Shaping a nanobody against an anti-sigma factor antagonist

How does a binder cover a helical surface where greasy side chains lie beside charged ones? Burying leucine or methionine pays, but stripping water from aspartate or arginine costs energy unless a polar partner replaces it. This site, on an anti-sigma factor antagonist from an Acidobacteriota bacterium, poses that problem. Every structure and binding outcome here is computed from modeled complexes, and none is measured.

Target: MMQLEIGEKADVRIVRVKEAKLTYPNLSAFFAEVRQLVEGGTRKLLIDLSAVTYIDSASIGCLMDIYRLMQDRGGAVKLAGVQPRVETMISMTGVHKLIDLHREEGTALEAFGPAGGGKKKGKADA

Starting nanobody: QVQLVESGGGLVQAEGSLRLSCLVSGDIFLFFSMGWYRQAPGKQREFVARIYSFDPPKYADSVRGRFTISKDNSKKTLYLQMGSLQPEDTAVYYCRLDFLGSYWGQGTQVTVSS

Modelled complex:
Amino acid sequence: MMQLEIGEKADVRIVRVKEAKLTYPNLSAFFAEVRQLVEGGTRKLLIDLSAVTYIDSASIGCLMDIYRLMQDRGGAVKLAGVQPRVETMISMTGVHKLIDLHREEGTALEAFGPAGGGKKKGKADA
Amino acid sequence: QVQLVESGGGLVQAEGSLRLSCLVSGDIFLFFSMGWYRQAPGKQREFVARIYSFDPPKYADSVRGRFTISKDNSKKTLYLQMGSLQPEDTAVYYCRLDFLGSYWGQGTQVTVSS
């Protein structure tokens, strides 16, 4: 069972991953939890990875599915607490160009402020 | 660099079946959503099917129940299984990968004769 801490500050839903590894096979449960939050109305989502020291390629696919889920509903997702090894993995894929990465939860929360609402620069889909 | 190469098109009789393949070069295949689009002569390119990492696949209404999208991560290959083909399915079929915009293959011709 994946250990998650669910919180909220203002209108930002915070999902804190309390596992050192974000890897298959736990990703289905993780995605299901996030999907429920989004279907329940979440439009500003912060995923805190501060406990996470390792991710695999499937977890990057999961983050991209979350990104698309939020985009489809006019919302935004940001990552916080991203450690150097995890940042390297994400950056190698180019995902950081679509999903903002922050070292601290506080800076991610501030990025959701009035100017940082639910929109980020991205390419239109066909 | 990322390249997408489609294959498996051809001439088939109505009610027949084909399986299209899209081979993806590079290591990003596993991370991003992919899809199939098609363009018939004189028409705009239209959505056919899309596959995600964790969400269920999506299909255009015109192909739902007849086409199945899938992928094989070990072969870095996206598939489109097309069944119950009709002449209106005649088109060039394109593979697409969503990454900082769109990557497209060169297309493969599917022709369905009556």

Numbering runs sequentially along each chain, without an antibody scheme. Substitutions always belong to the binder, and each design is compared with the working design, the best so far.

We begin with p.Tyr52His/p.Arg96Ile/p.Asp98Arg. Binder Tyr52 in CDR2 grazes target Asp65; in CDR3, Asp98 grazes target Arg68 and Arg96 has no steady partner. Does affinity improve?

Prediction: no, it is far poorer, and no reliable pose emerges. An arginine placed near target Arg68 may be repelled.

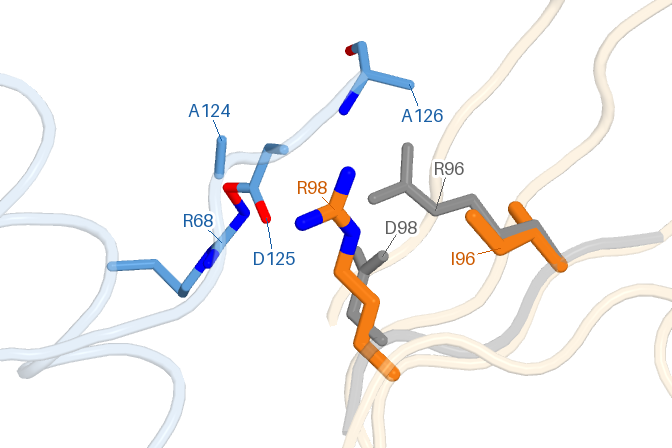
Substitutions p.Asp98Arg/p.Arg96Ile, overlaid on the earlier pose near target Arg68 and Asp125, with old side chains gray, new ones orange and target residues blue. In every panel, a dashed line is a polar contact in that particular model; a bond that most other predictions lack is treated as absent in the text.

Take p.Phe32Trp/p.Tyr52Met/p.Arg96Glu. Binder Phe32 in CDR1 rests against target Met64 and Val95, while Tyr52 and Arg96 contribute little contact. Is affinity reduced?

Prediction: no, it stays about level. Binder Trp32 additionally reaches target Thr93, Met52 still brushes target Asp65, and Glu96 finds no partner. Binder Asp98 gains a salt bridge and backbone hydrogen bond to target Arg68. These extra contacts bring no net benefit, so we keep the starting sequence.

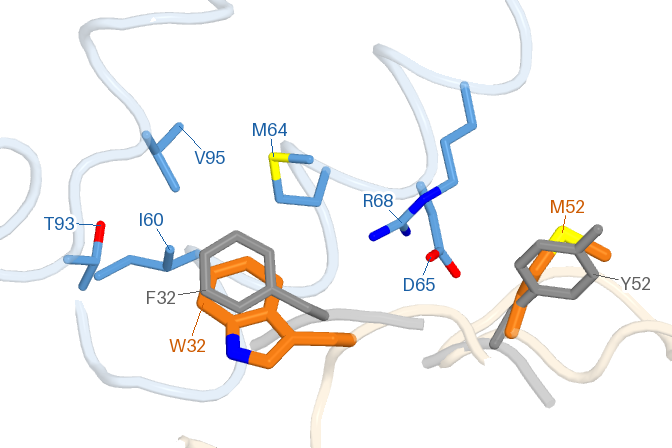
Substitutions p.Phe32Trp/p.Tyr52Met near target Met64, Asp65, Thr93 and Val95.

Consider p.Phe54Gly/p.Asp98Ala/p.Gly101Asn. Binder Phe54 in CDR2 nestles among target Leu27, Ser28, Phe31, Gly61 and Cys62, with a backbone hydrogen bond to target Asp65. Binder Asp98 skims target Arg68, and Gly101 in CDR3 lacks steady contact. Does the complex strengthen or weaken?

Prediction: it weakens greatly, with no convincing pose. Removing the ring probably leaves a hydrophobic patch uncovered.

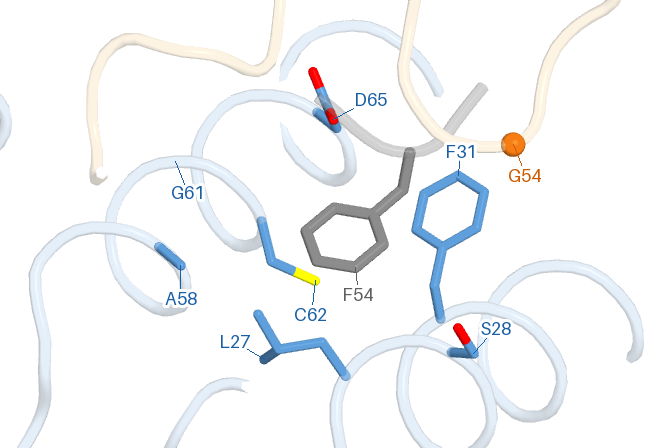
Substitution p.Phe54Gly beside target Leu27, Phe31 and Cys62.

Now try p.Phe54Tyr/p.Phe99Gly/p.Gly101Tyr. Binder Phe54 covers that same patch, Phe99 in CDR3 lies against target Thr93 and Gly94, and Gly101 is unengaged. Is this affinity-enhancing, reducing or neutral?

Prediction: affinity-reducing, and the pose is uncertain. Burying a hydroxyl at 54 or losing the ring at 99 could each be costly.

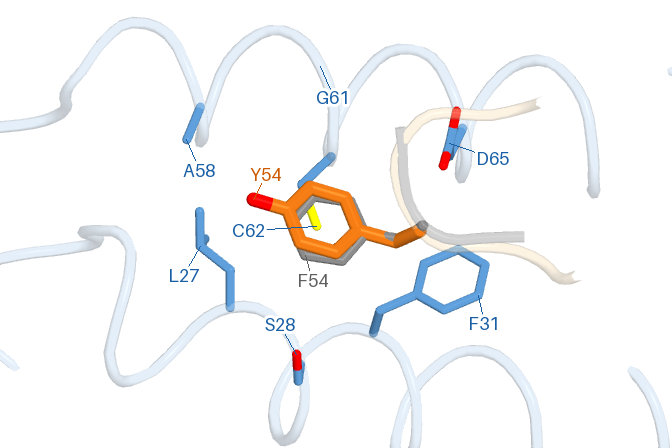
Substitution p.Phe54Tyr beside target Leu27, Ser28 and Phe31.

In p.Phe31Gly/p.Arg50Tyr, the binder's own Phe31, in CDR1, starts against target Ser57 and Ile60, while Arg50 in CDR2 has no regular partner. Do we get better affinity?

Prediction: no, much poorer, without a dependable pose. Glycine may loosen CDR1 as well as remove packing, though the change at 50 could also matter.

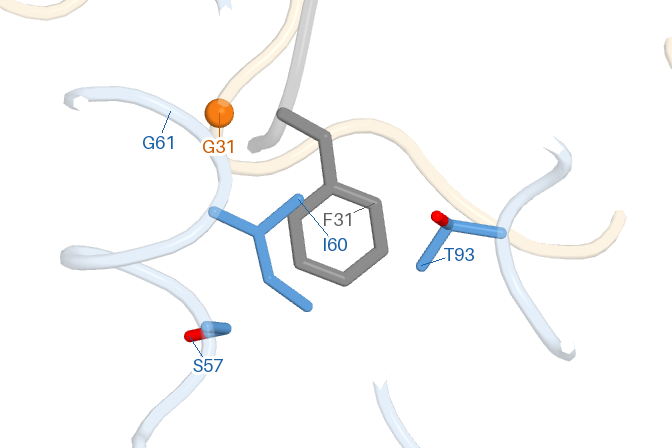
Substitution p.Phe31Gly, overlaid on the earlier pose near target Ser57 and Ile60.

Next is p.Phe31Leu/p.Ser33Lys/p.Ser53Asn. Binder Phe31 meets target Ser57 and Ile60, and its CDR1 neighbor Ser33 is unengaged. Binder Ser53 in CDR2 touches target Gly61 and makes a backbone hydrogen bond to target Asp65. Does affinity fall?

Prediction: no, it rises, and this becomes the working design. Binder Leu31 has no steady contact, Lys33 grazes target Arg68, and Asn53 keeps serine's interactions. The pose shifts, bringing binder Phe99 against target Met64 and Leu98. That hydrophobic burial may explain the gain, which cannot be assigned to one substitution.

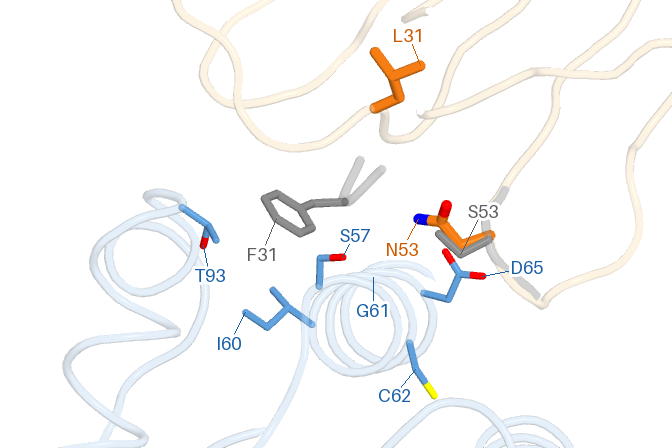
Substitutions p.Ser53Asn/p.Phe31Leu near target Ile60, Gly61 and Asp65.

From there, consider p.Leu30Phe/p.Arg50Lys/p.Phe99Gly. Binder Leu30 in CDR1 touches target Gly61, Arg50 remains unpaired, and Phe99 covers target Met64, Val95 and Leu98. Is the complex stronger or weaker?

Prediction: much weaker, with no trustworthy pose. Glycine cannot cover those nonpolar side chains, and a ring at 30 may crowd the helix.

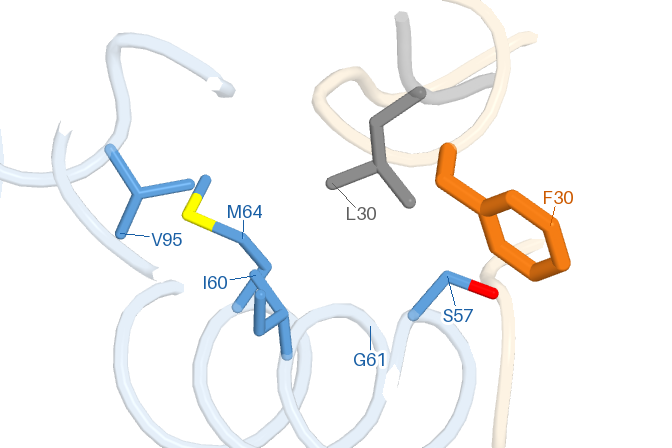
Substitution p.Leu30Phe, overlaid on the earlier pose near target Ile60, Gly61 and Met64.

Take p.Phe32Val/p.Asn53Arg/p.Phe54Lys. Binder Phe32 leans on target Met64 and Arg68, Asn53 touches target Gly61, and Phe54 occupies its patch; the latter two make backbone bonds to target Asp65. How would you classify the effect on affinity?

Prediction: strongly reducing, and the pose is unresolved. Positive charges might seem suited to target Asp65, but lysine at 54 would probably face nonpolar surface.

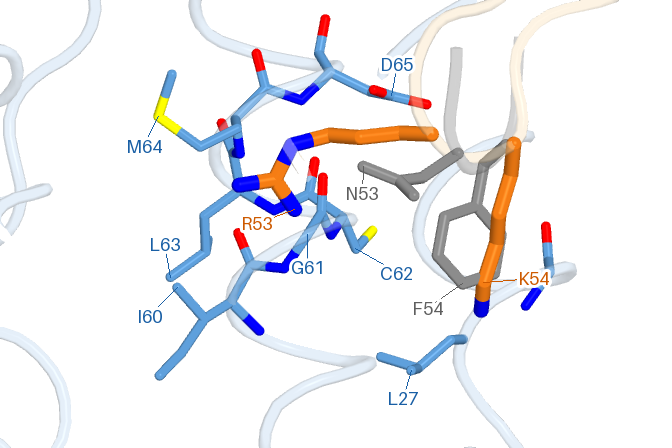
Substitutions p.Phe54Lys/p.Asn53Arg, overlaid on the earlier pose near target Leu27, Cys62 and Asp65.

Now comes p.Ile28Leu/p.Asp55Gly. Binder Ile28 in CDR1 makes no steady contact. Binder Asp55 in CDR2 touches target Phe31, forms salt bridges with target Arg35 and Arg68, and makes a backbone hydrogen bond to target Asp65. Is affinity better?

Prediction: yes, far better, and both substitutions join the working design. Binder Gly55 only brushes target Phe31 and Asp65, but CDR1 engages: Leu28 meets target Thr93, Leu30 meets target Ala58, and Leu31 meets target Ile60 while making a backbone hydrogen bond to target Arg68. Binder Phe32 leaves target Met64, and Asn53 leaves target Gly61. Perhaps the salt bridges scarcely repaid the cost of holding aspartate near target Asp65, or leucine seats CDR1 better; the two effects are not separated.

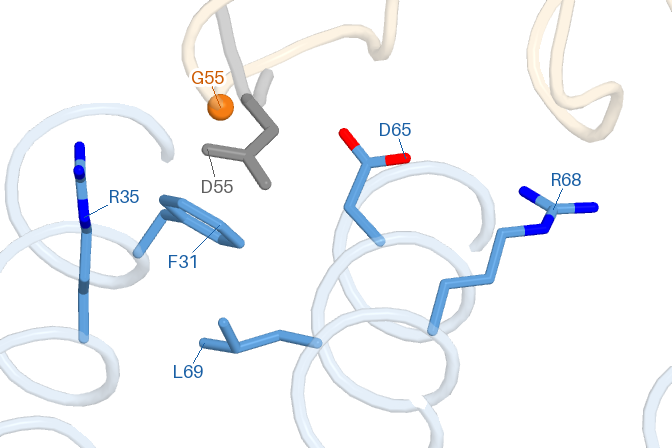
Substitution p.Asp55Gly near target Phe31, Arg35, Asp65 and Arg68.

Consider p.Arg96Lys/p.Asp98Glu/p.Phe99Leu. Binder Arg96 now forms a salt bridge with target Asp125. Binder Asp98 sits near that same acid and makes a backbone hydrogen bond to target Arg68, while Phe99 spans target Met64, Thr93, Val95 and Leu98. Does affinity drop?

Prediction: yes, sharply, leaving no reliable pose. Charge and hydrophobicity are preserved, so reach and shape probably matter here.

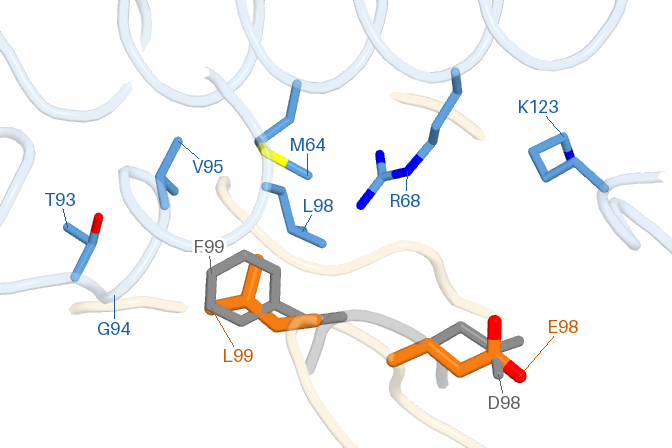
Substitutions p.Phe99Leu/p.Asp98Glu near target Met64, Arg68, Val95 and Leu98.

Try p.Leu31Pro/p.Phe54Thr. Binder Leu31 contacts target Ile60, Thr93 and Arg68, and Phe54 contacts target Leu27, Ser28, Phe31, Cys62 and Asp65. Does this tighten or loosen the complex?

Prediction: it loosens it greatly, with no clear pose. Proline may distort CDR1, and threonine is probably too small to replace the ring.

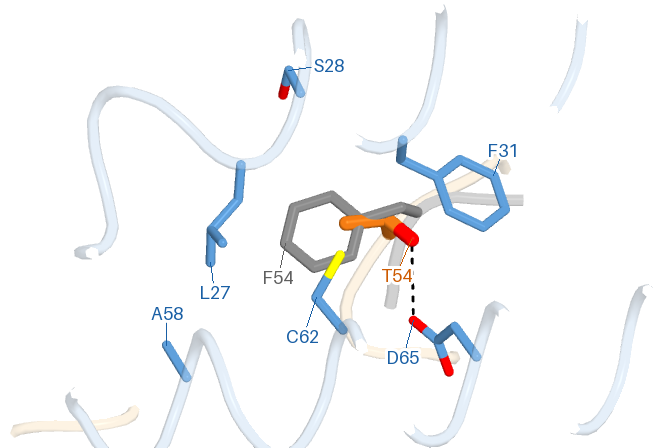
Substitution p.Phe54Thr beside target Leu27, Phe31 and Cys62.

In p.Leu28Ile/p.Arg96Leu/p.Asp98Thr, the outgoing binder residues touch target Thr93, Asp125 and Arg68, respectively. Is affinity enhanced, reduced or unchanged?

Prediction: greatly reduced. None of the replacements holds a steady contact. Binder Leu30 loses target Ala58, and Leu31 loses target Ile60 and Arg68. Binder Phe32 gains packing on target Met64 and Asp65, and Phe54 on target Asp65, apparently too little to compensate. This fits a role for leucine at 28, although the CDR3 charges disappear too.

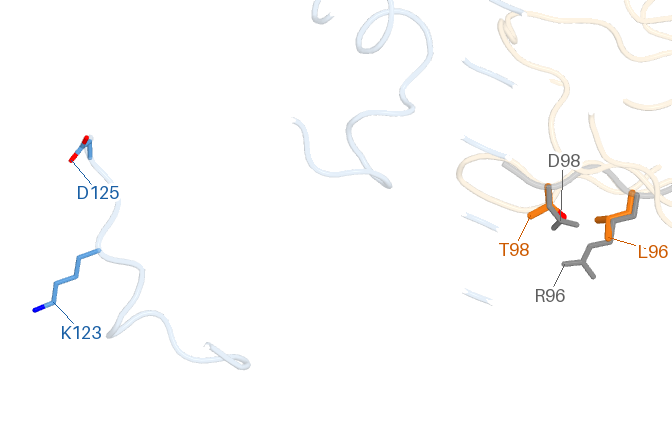
Substitutions p.Asp98Thr/p.Arg96Leu near target Lys123 and Asp125.

Take p.Leu28His/p.Leu30Val/p.Phe54Trp. Binder Leu28 rests on target Thr93, Leu30 on target Ala58, and Phe54 on the patch around target Leu27. Does affinity increase?

Prediction: no, it is far poorer. The pose shifts: binder His28 meets target Met92, and Val30 meets target Ile60, Met64 and Thr93. Binder Trp54 retains only target Phe31 and Cys62, and Leu31 trades its former contacts for a backbone bond to target Ser57. The larger ring may fit badly, or the CDR1 changes may displace it.

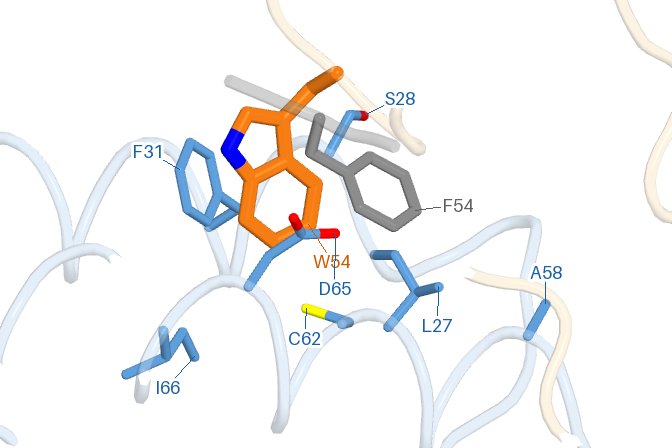
Substitution p.Phe54Trp near target Leu27, Phe31, Cys62 and Asp65.

Next, p.Leu28Tyr/p.Phe99Trp alters two binder residues touching target Thr93, with Phe99 also covering target Met64, Val95 and Leu98. Does affinity suffer?

Prediction: yes, severely. Binder Tyr28 keeps target Thr93, while Trp99 exchanges it for target Gly94. Binder Leu100 loses target Gly94 and Lys97, and Tyr52 loses its packing on target Asp65. The added bulk may push neighboring residues away.

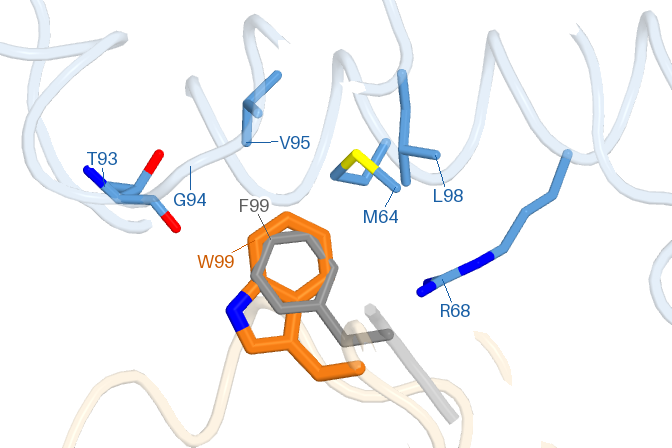
Substitution p.Phe99Trp near target Met64, Gly94, Val95 and Leu98.

Consider p.Leu31Met/p.Asn53Phe/p.Gly55Glu. Binder Leu31 engages target Ile60, Thr93 and Arg68, Asn53 lies against target Asp65 with a backbone bond, and Gly55 skims target Phe31 and Asp65. Does the complex gain or lose strength?

Prediction: it loses a great deal, and no pose is convincing. An acid at 55 and a greasy ring at 53 may both be poor neighbors for target Asp65.

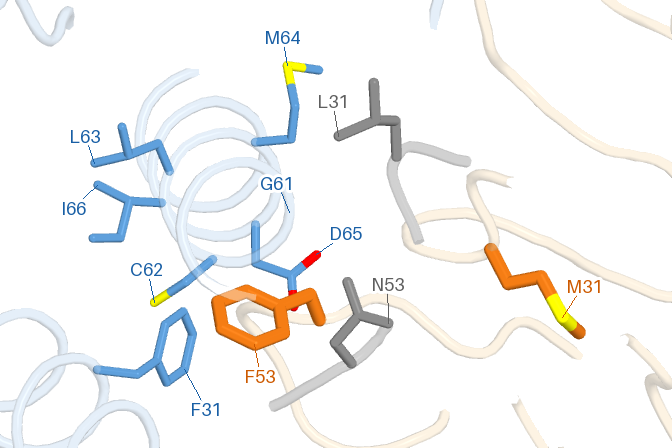
Substitutions p.Leu31Met/p.Asn53Phe, overlaid on the earlier pose near target Gly61, Met64 and Asp65.

Now take p.Leu31Tyr/p.Phe54Leu/p.Lys58Phe. Binder Leu31 and Phe54 hold the same contacts, while Lys58 in CDR2 grazes target Ala126. Is this affinity-enhancing, reducing or neutral?

Prediction: strongly reducing, without a dependable pose. Leucine may lack the flat face needed at 54, and tyrosine may crowd position 31.

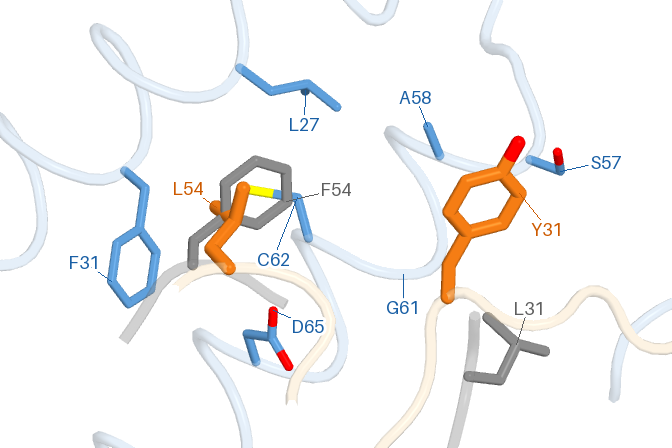
Substitutions p.Phe54Leu/p.Leu31Tyr near target Leu27, Phe31, Ser57 and Cys62.

The best design therefore carries p.Ile28Leu/p.Phe31Leu/p.Ser33Lys/p.Ser53Asn/p.Asp55Gly. It is predicted to bind far better than the start, with moderate confidence in its interface.

Final nanobody: QVQLVESGGGLVQAEGSLRLSCLVSGDLFLLFKMGWYRQAPGKQREFVARIYNFGPPKYADSVRGRFTISKDNSKKTLYLQMGSLQPEDTAVYYCRLDFLGSYWGQGTQVTVSS

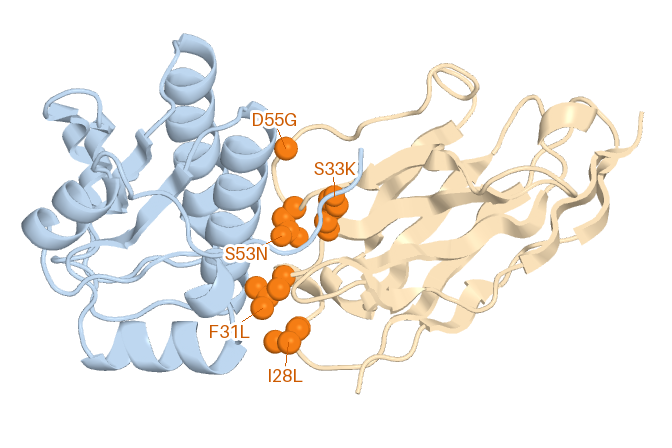
The final complex, with the target pale blue, the binder pale orange and the changed side chains as orange spheres.

What does this target want? The predictions favor two phenylalanines: binder Phe54 against target Leu27, Phe31 and Cys62, and binder Phe99 against target Met64, Val95 and Leu98. Binder leucines at 28, 30, 31 and 100 extend that nonpolar cover.

On the polar side, the models favor backbone bonds from binder Asn53 and Phe54 to target Asp65, and from binder Leu31 and Asp98 to target Arg68, with glycine at binder position 55. Binder Arg50 and Tyr52 pair with target Asp72, and binder Arg96 with target Asp125.

The predictions argue against shrinking, enlarging or charging the two rings, against bulkier replacements for the CDR1 leucines, and against keeping an acid at 55 merely for its salt bridges. Because every design changes several residues, these preferences remain inferences from combinations.